# Side-chain changes in a minibinder against a BFD-like [2Fe-2S]-binding domain

One helical arginine stood out at the target site, meeting an aspartate and two aromatic rings of the starting binder. The target was a bacterial BFD-like [2Fe-2S]-binding domain-containing protein, and the binder was an 87-residue helical minibinder.

Target sequence: MSPDDELCLCFHVTMRKVQNFCRIEKPRRASQLSECGGAGTGCGWCRPFLQRIFENQQRSEAEELPSAEEYQASRTVYIRDKKSRKEGDS

Starting binder sequence: SRIRRRIYRTAFVIFRHILYKARENGSPEIIREARRIFRLLRRNLNSARRMRRYLRRLLRLLHRLMREIGDDDGFDEWVSDMVREVQ

The predicted pose of the binder on its target:
Amino acid sequence: MSPDDELCLCFHVTMRKVQNFCRIEKPRRASQLSECGGAGTGCGWCRPFLQRIFENQQRSEAEELPSAEEYQASRTVYIRDKKSRKEGDS
Amino acid sequence: SRIRRRIYRTAFVIFRHILYKARENGSPEIIREARRIFRLLRRNLNSARRMRRYLRRLLRLLHRLMREIGDDDGFDEWVSDMVREVQ
Repeated sequence: MSPDDELCLCFHVTMRKVQNFCRIEKPRRASQLSECGGAGTGCGWCRPFLQRIFENQQRSEAEELPSAEEYQASRTVYIRDKKSRKEGDS
Repeated sequence: SRIRRRIYRTAFVIFRHILYKARENGSPEIIREARRIFRLLRRNLNSARRMRRYLRRLLRLLHRLMREIGDDDGFDEWVSDMVREVQ
């Protein structure tokens, strides 16, 4: 994943915006990253990755995220699986 | 001013989630109410007390929506600390 790739696909929040938010605002909790354009407030797919980015900034360690293509494909499955659970309850 | 900024940002986060879930669930009444509440919050940026009142209304609307759709995607847990810090 590169800086111009979208981390939150629901609200079009890029990796660069999230990384800059962490550097500038120095959030104390991962959930505060949602102040950055609403990241993580849509489908919920990116919340674990927001957590990883937050933790990486705290430890000054880099963990690789999937490529943008893998990320989007996995989100599609996640959203489909959520829909299947909801429809299964009817 | 710092507390008012935090209240605004927390309300923004709640508001965005309400819009997303209400649109997904086909709840136009809830969308209209969320927009009305957030507009009222934006008109009262000079009063942390009034902003907190509108934030609490957004939270009640969120919880009503979550009960209607039976959603447990972890959003309440995700924002719990943020909300606690501004109440």

All structures and binding outcomes were predicted in silico, and none was measured. Each step was compared with the template, meaning the best design up to that point. Changes were always made to the binder, and the contact partners named belong to the target.

## Helix 1 and the target's glycine-rich loop

Step 1 introduced V13D/R16N/F75A. Binder V13 had rested against target S34 and T41, R16 had touched F11 and hydrogen-bonded to the G37 backbone, and F75 had covered T41 and R47. The changes were predicted to destabilize the complex severely, and no reliable pose emerged. Burying a carboxylate while removing a large ring probably disrupted the packing around target T41.

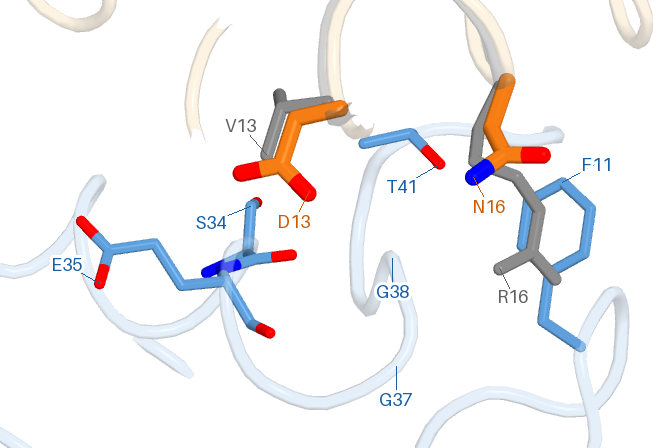
V13D and R16N overlaid on the template's pose, with old side chains in gray, new ones in orange and target residues, including F11, S34 and T41, in blue. Each close-up shows one of several predicted models, with close polar atoms joined by dashes; the text counts only contacts that most of the models share.

Step 2, V13Q/F75S, again replaced the valine and phenylalanine flanking target T41. The variant was predicted to bind more weakly. The binder shifted, bringing Q13 against target G37 and G38, while S75 only grazed R47. These polar side chains seemed poor substitutes for nonpolar packing.

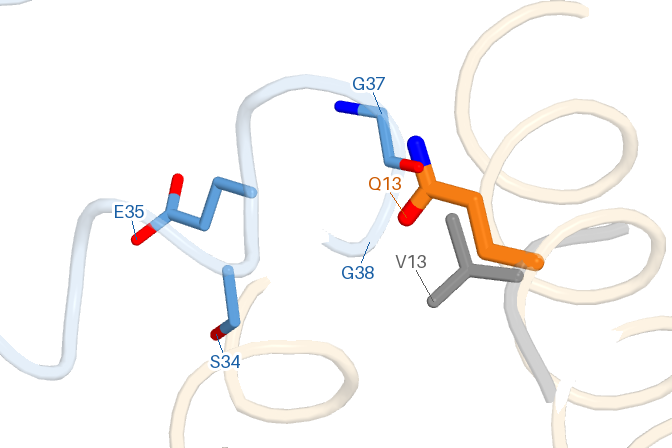
V13Q near target S34, G37 and G38, with the template overlaid on the new pose.

## The binder loop and the charged rim

In step 3, R9Y/D73E, binder R9 had formed a salt bridge with target E35, and D73 had held R47 through a salt bridge and a backbone hydrogen bond. The pair was predicted to stabilize the complex, and this variant became the template. Y9 still lay against target E35. E73 kept the backbone bond, touched C43 and paired with target K82, while binder G74 gained a backbone bond to R47. Glutamate's longer reach may have helped, although neither change was tested alone.

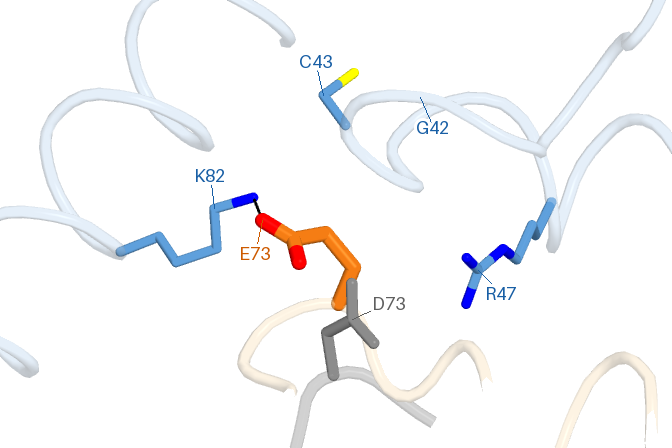
D73E beside target C43, R47 and K82.

Step 4, R16S/E73D, shortened the arginine lying on target F11 and the glutamate reaching C43 and K82. Predicted binding was essentially unchanged, so the template stayed. S16 touched target F11 and T41, and D73 recovered the salt bridge to R47. A long side chain appeared dispensable at position 16, unless the two effects had cancelled.

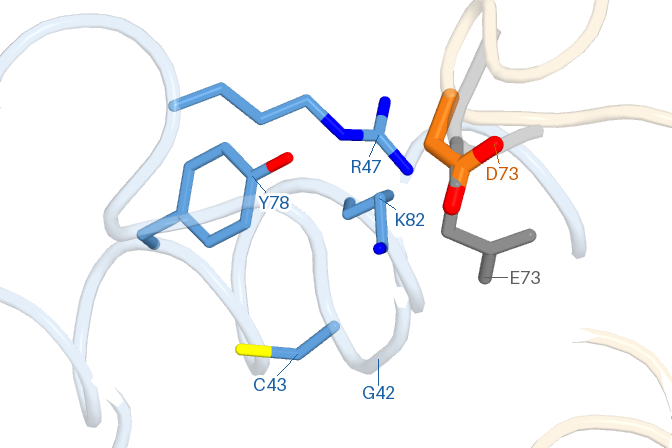
E73D beside target C43, R47 and K82.

Step 5 combined Y9R/R16S/D81G, where Y9 had contacted target E35, R16 had contacted F11, and D81 had paired with R29. Predicted stability remained about the same, and the changes were not kept. R9 formed salt bridges with target E25 and E35, S16 met T41, and G81 scarcely reached R29. Gains and losses may have balanced.

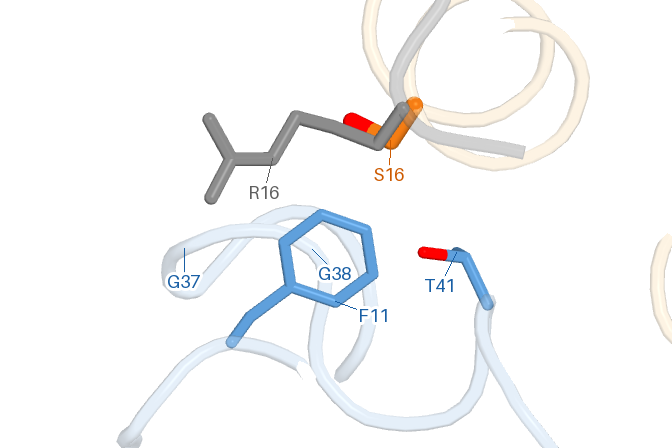
R16S near target F11, G37 and T41.

## Helix 1 and the approach to helix 4

Step 6, V13F/R16M/D81E, altered the valine against target S34 and T41, the arginine on F11 and the aspartate paired with R29. This variant was predicted to bind far more weakly and could not be placed with confidence. A phenyl ring may have been too bulky for the valine's space, though the other changes could have contributed.

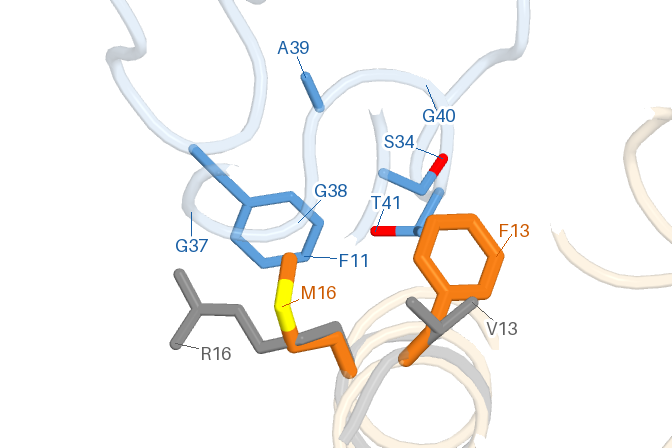
V13F and R16M overlaid on the template's pose near target F11, S34 and T41.

In step 7, F12H/G74W/F75K, binder F12 had covered target G37 and G38, G74 had bonded to R47 through its backbone, and F75 had touched T41. The set was predicted to destabilize the complex. The binder moved, and none of the new residues held a lasting contact. Flat nonpolar rings suit the exposed backbone of a glycine-rich loop, so their loss was a plausible cause, as was reduced flexibility at position 74.

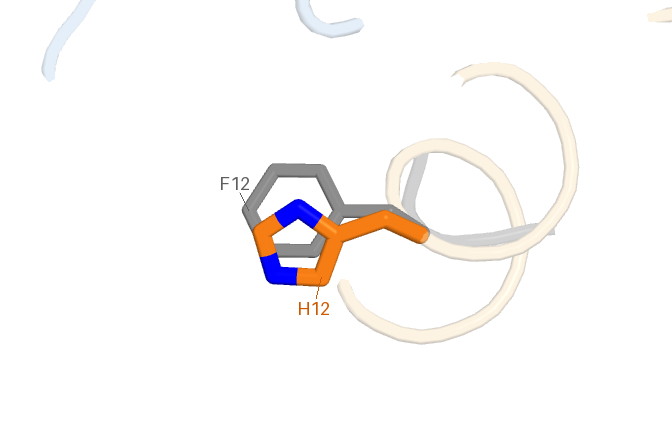
F12H with the template overlaid on the new pose and no target residue near enough to be drawn.

Step 8 applied Y9R/E73D/D81G to the tyrosine on target E35, the glutamate contacting C43, R47 and K82, and the aspartate paired with R29. The variant was predicted to bind more tightly and became the template. R9 bridged target E25 and E35, D73 paired with R47, and G81 made little contact. Because positions 9 and 73 had reverted, D81G alone separated this design from the start and accounted for its advantage over that sequence. The contacts did not readily explain why giving up a salt bridge helped.

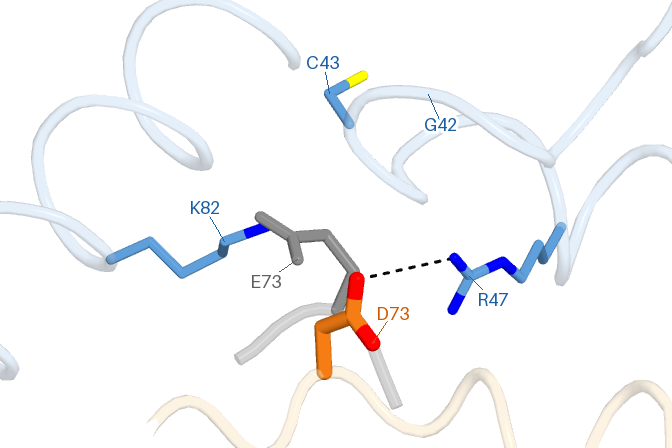
E73D near target G42, C43, R47 and K82.

## Helix 4 and the surface between target S31 and R47

Step 9, R9N/R16I/M82T, replaced the binder arginine paired with target E25 and E35, the arginine on F11 and T41, and the methionine spanning S31, Q32 and E35. A large destabilization of the complex was predicted, with no dependable pose. Losing charge pairing and methionine packing together was a likely cause.

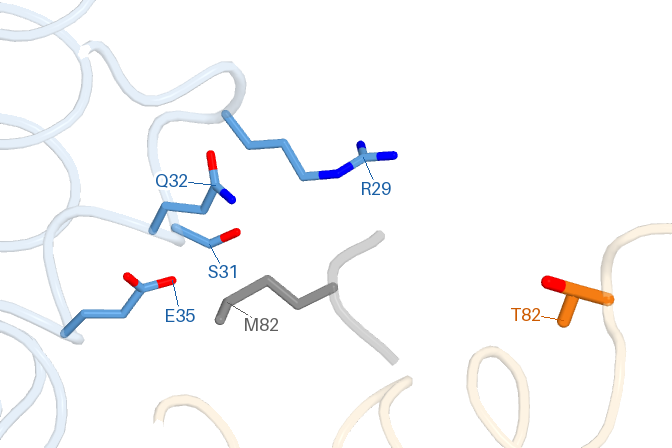
M82T overlaid on the template's pose near target S31, Q32 and E35.

For step 10, R16I/G74Q/F75D, binder R16 had touched target F11 and T41, G74 had brushed R47, and F75 had lain across T41 and R47. The design was predicted to bind much more weakly. In a shifted pose, I16 still met target F11, but Q74 and D75 had no stable partners, and binder D73 lost its backbone bond to R47. Even beside an arginine, a carboxylate apparently could not replace the ring.

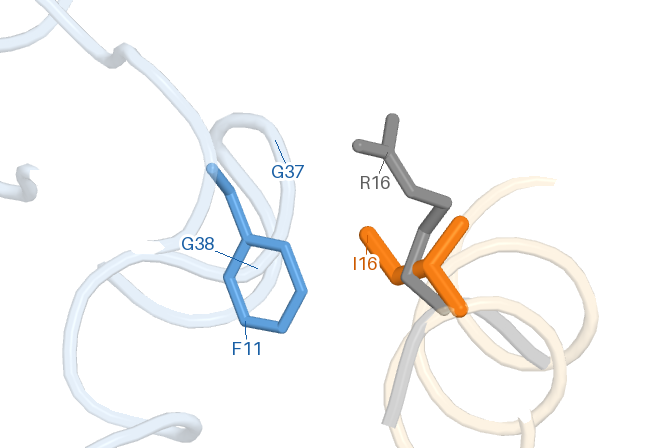
R16I near target F11, G37 and G38, with the template overlaid on the new pose.

Step 11 made D73L/F75W/W78K. Binder D73 had paired with target R47, and F75 had covered T41 and R47. W78 had nestled among target A30, S31, R47 and L50, with hydrogen bonds to S31 and S34. The changes were predicted to destabilize the complex greatly, leaving its geometry uncertain. They probably dismantled the cluster around target R47 by removing its counter-charge and putting a like charge in place of binder W78.

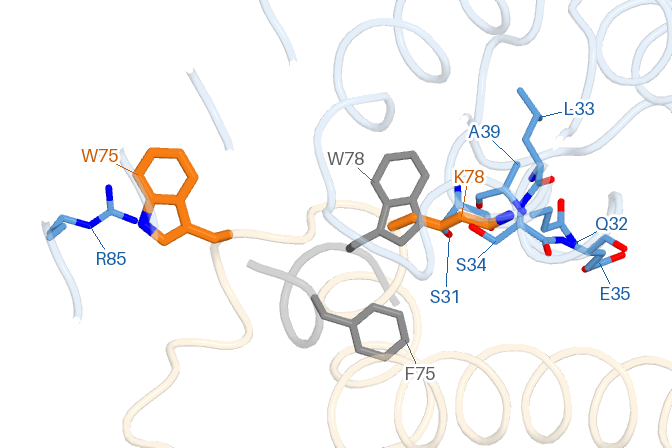
F75W and W78K overlaid on the template's pose near target S31, L33 and S34.

Step 12, R9K/I69V/F75M, changed the arginine bridging target E25 and E35, an isoleucine grazing K86, and the ring on T41 and R47. The resulting binder was predicted to bind more weakly. M75 kept the ring's partners and V69 remained marginal, whereas K9 touched target E35 without either salt bridge. Lysine may have been less able than the broad guanidinium group to span both acids, and methionine may have packed less well.

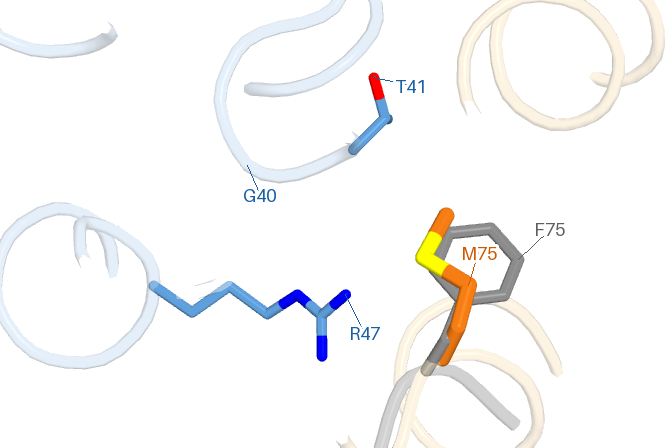
F75M beside target G40, T41 and R47.

In step 13, R16S/M82N, the old side chains had contacted target F11 and T41, and S31, Q32 and E35, respectively. Far weaker binding was predicted, and no trustworthy pose was obtained. Since R16S had been tolerated in steps 4 and 5, the short, polar asparagine was the likelier cause.

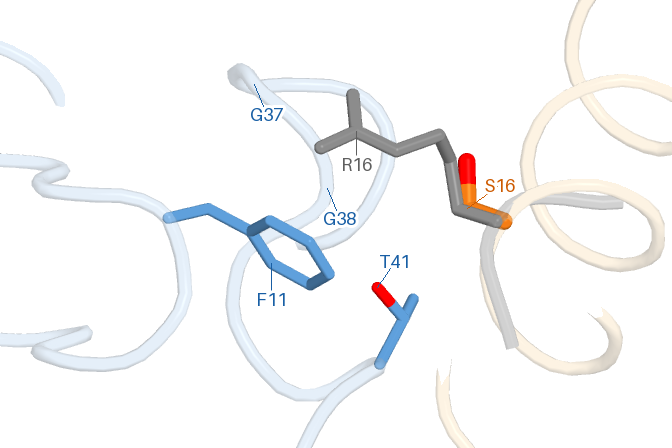
R16S overlaid on the template's pose near target F11 and T41.

## Along helix 1 and the edges of the interface

Step 14 introduced F15I/R16S/E85D. Binder F15 had lacked a persistent target contact, R16 had touched target F11 and T41, and E85 had paired with R29. The combination was predicted to stabilize the complex and was carried forward as the template. I15 stayed off the target, S16 touched T41, D85 kept the salt bridge, and binder F12 gained contact with E35. Smaller side chains may have let the helices settle better, but no single change could be credited.

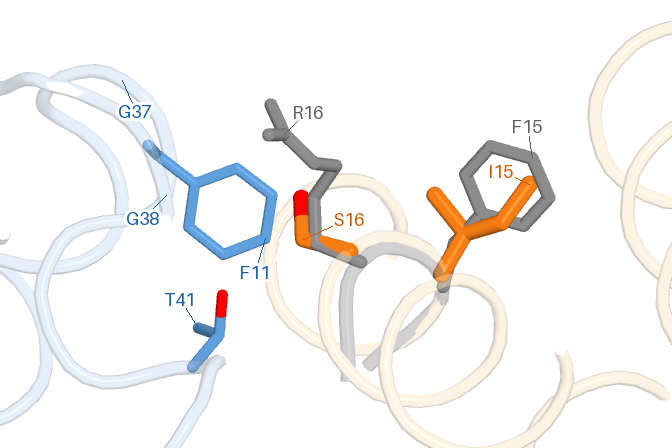
R16S and F15I with target F11, G37, G38 and T41.

Step 15, Y20D/D72A, replaced a tyrosine lying over target C10, F11, G42 and C43 and an aspartate touching target K82. The variant was predicted to bind far more weakly and had no well-defined pose. A small charged group was presumably unable to cover the largely nonpolar cysteine patch, although D72A may also have mattered.

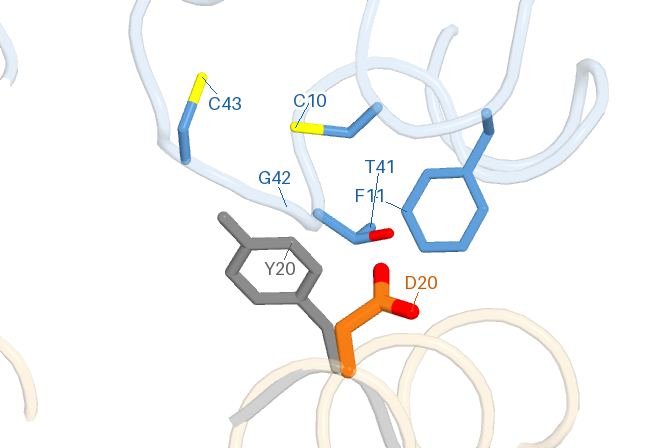
Y20D overlaid on the template's pose near target C10, F11, G42 and C43.

In step 16, R6Q/S16D/M82V, binder R6 had paired with target E35, S16 had touched T41, and M82 had spanned S31, Q32 and E35. The changes were predicted to destabilize the complex sharply, and the binder could not be reliably positioned. Making helix 1 more negative near target acids and shortening residue 82 were both plausible causes.

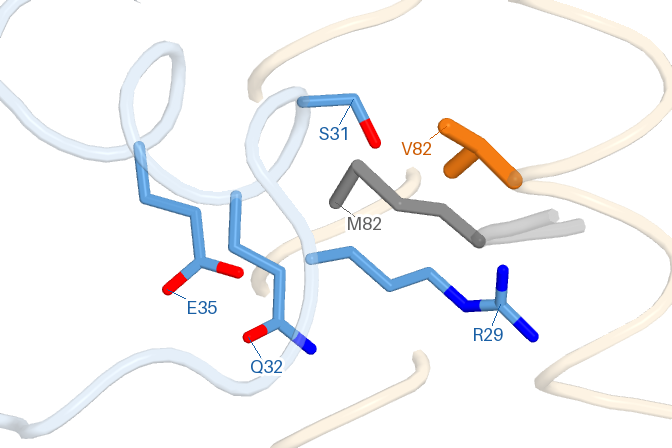
M82V overlaid on the template's pose near target S31, Q32 and E35.

## The whole interface

The best design came from step 14. It differed from the start by F15I/R16S/D81G/E85D and was predicted to bind far more tightly, with a confidently modelled interface.

Final binder sequence: SRIRRRIYRTAFVIISHILYKARENGSPEIIREARRIFRLLRRNLNSARRMRRYLRRLLRLLHRLMREIGDDDGFDEWVSGMVRDVQ

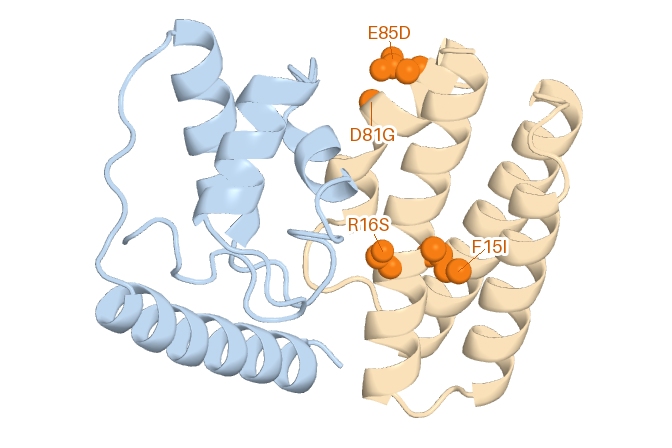
The final complex, with the target in pale blue, the binder in pale orange and side chains that differ from the start as orange spheres.

The predictions favored a binder with an aromatic, largely nonpolar core: F12 over target G37, Y20 on the cysteine patch, F75 across T41 and R47, and W78 among A30, S31 and L50. They also favored a compact valine at position 13 and a long, flexible methionine at 82. Around this core, they preferred arginines at binder positions 6 and 9 facing target E35, and acids at 73 and 85 facing R47 and R29. Serine sufficed at binder position 16, and glycine was preferred to the starting aspartate at 81.

The changes to avoid were polar or bulky residues at 13, shorter side chains at 82, and replacement of the interface rings. Each was tested only alongside other changes, so these positional preferences remained inferences.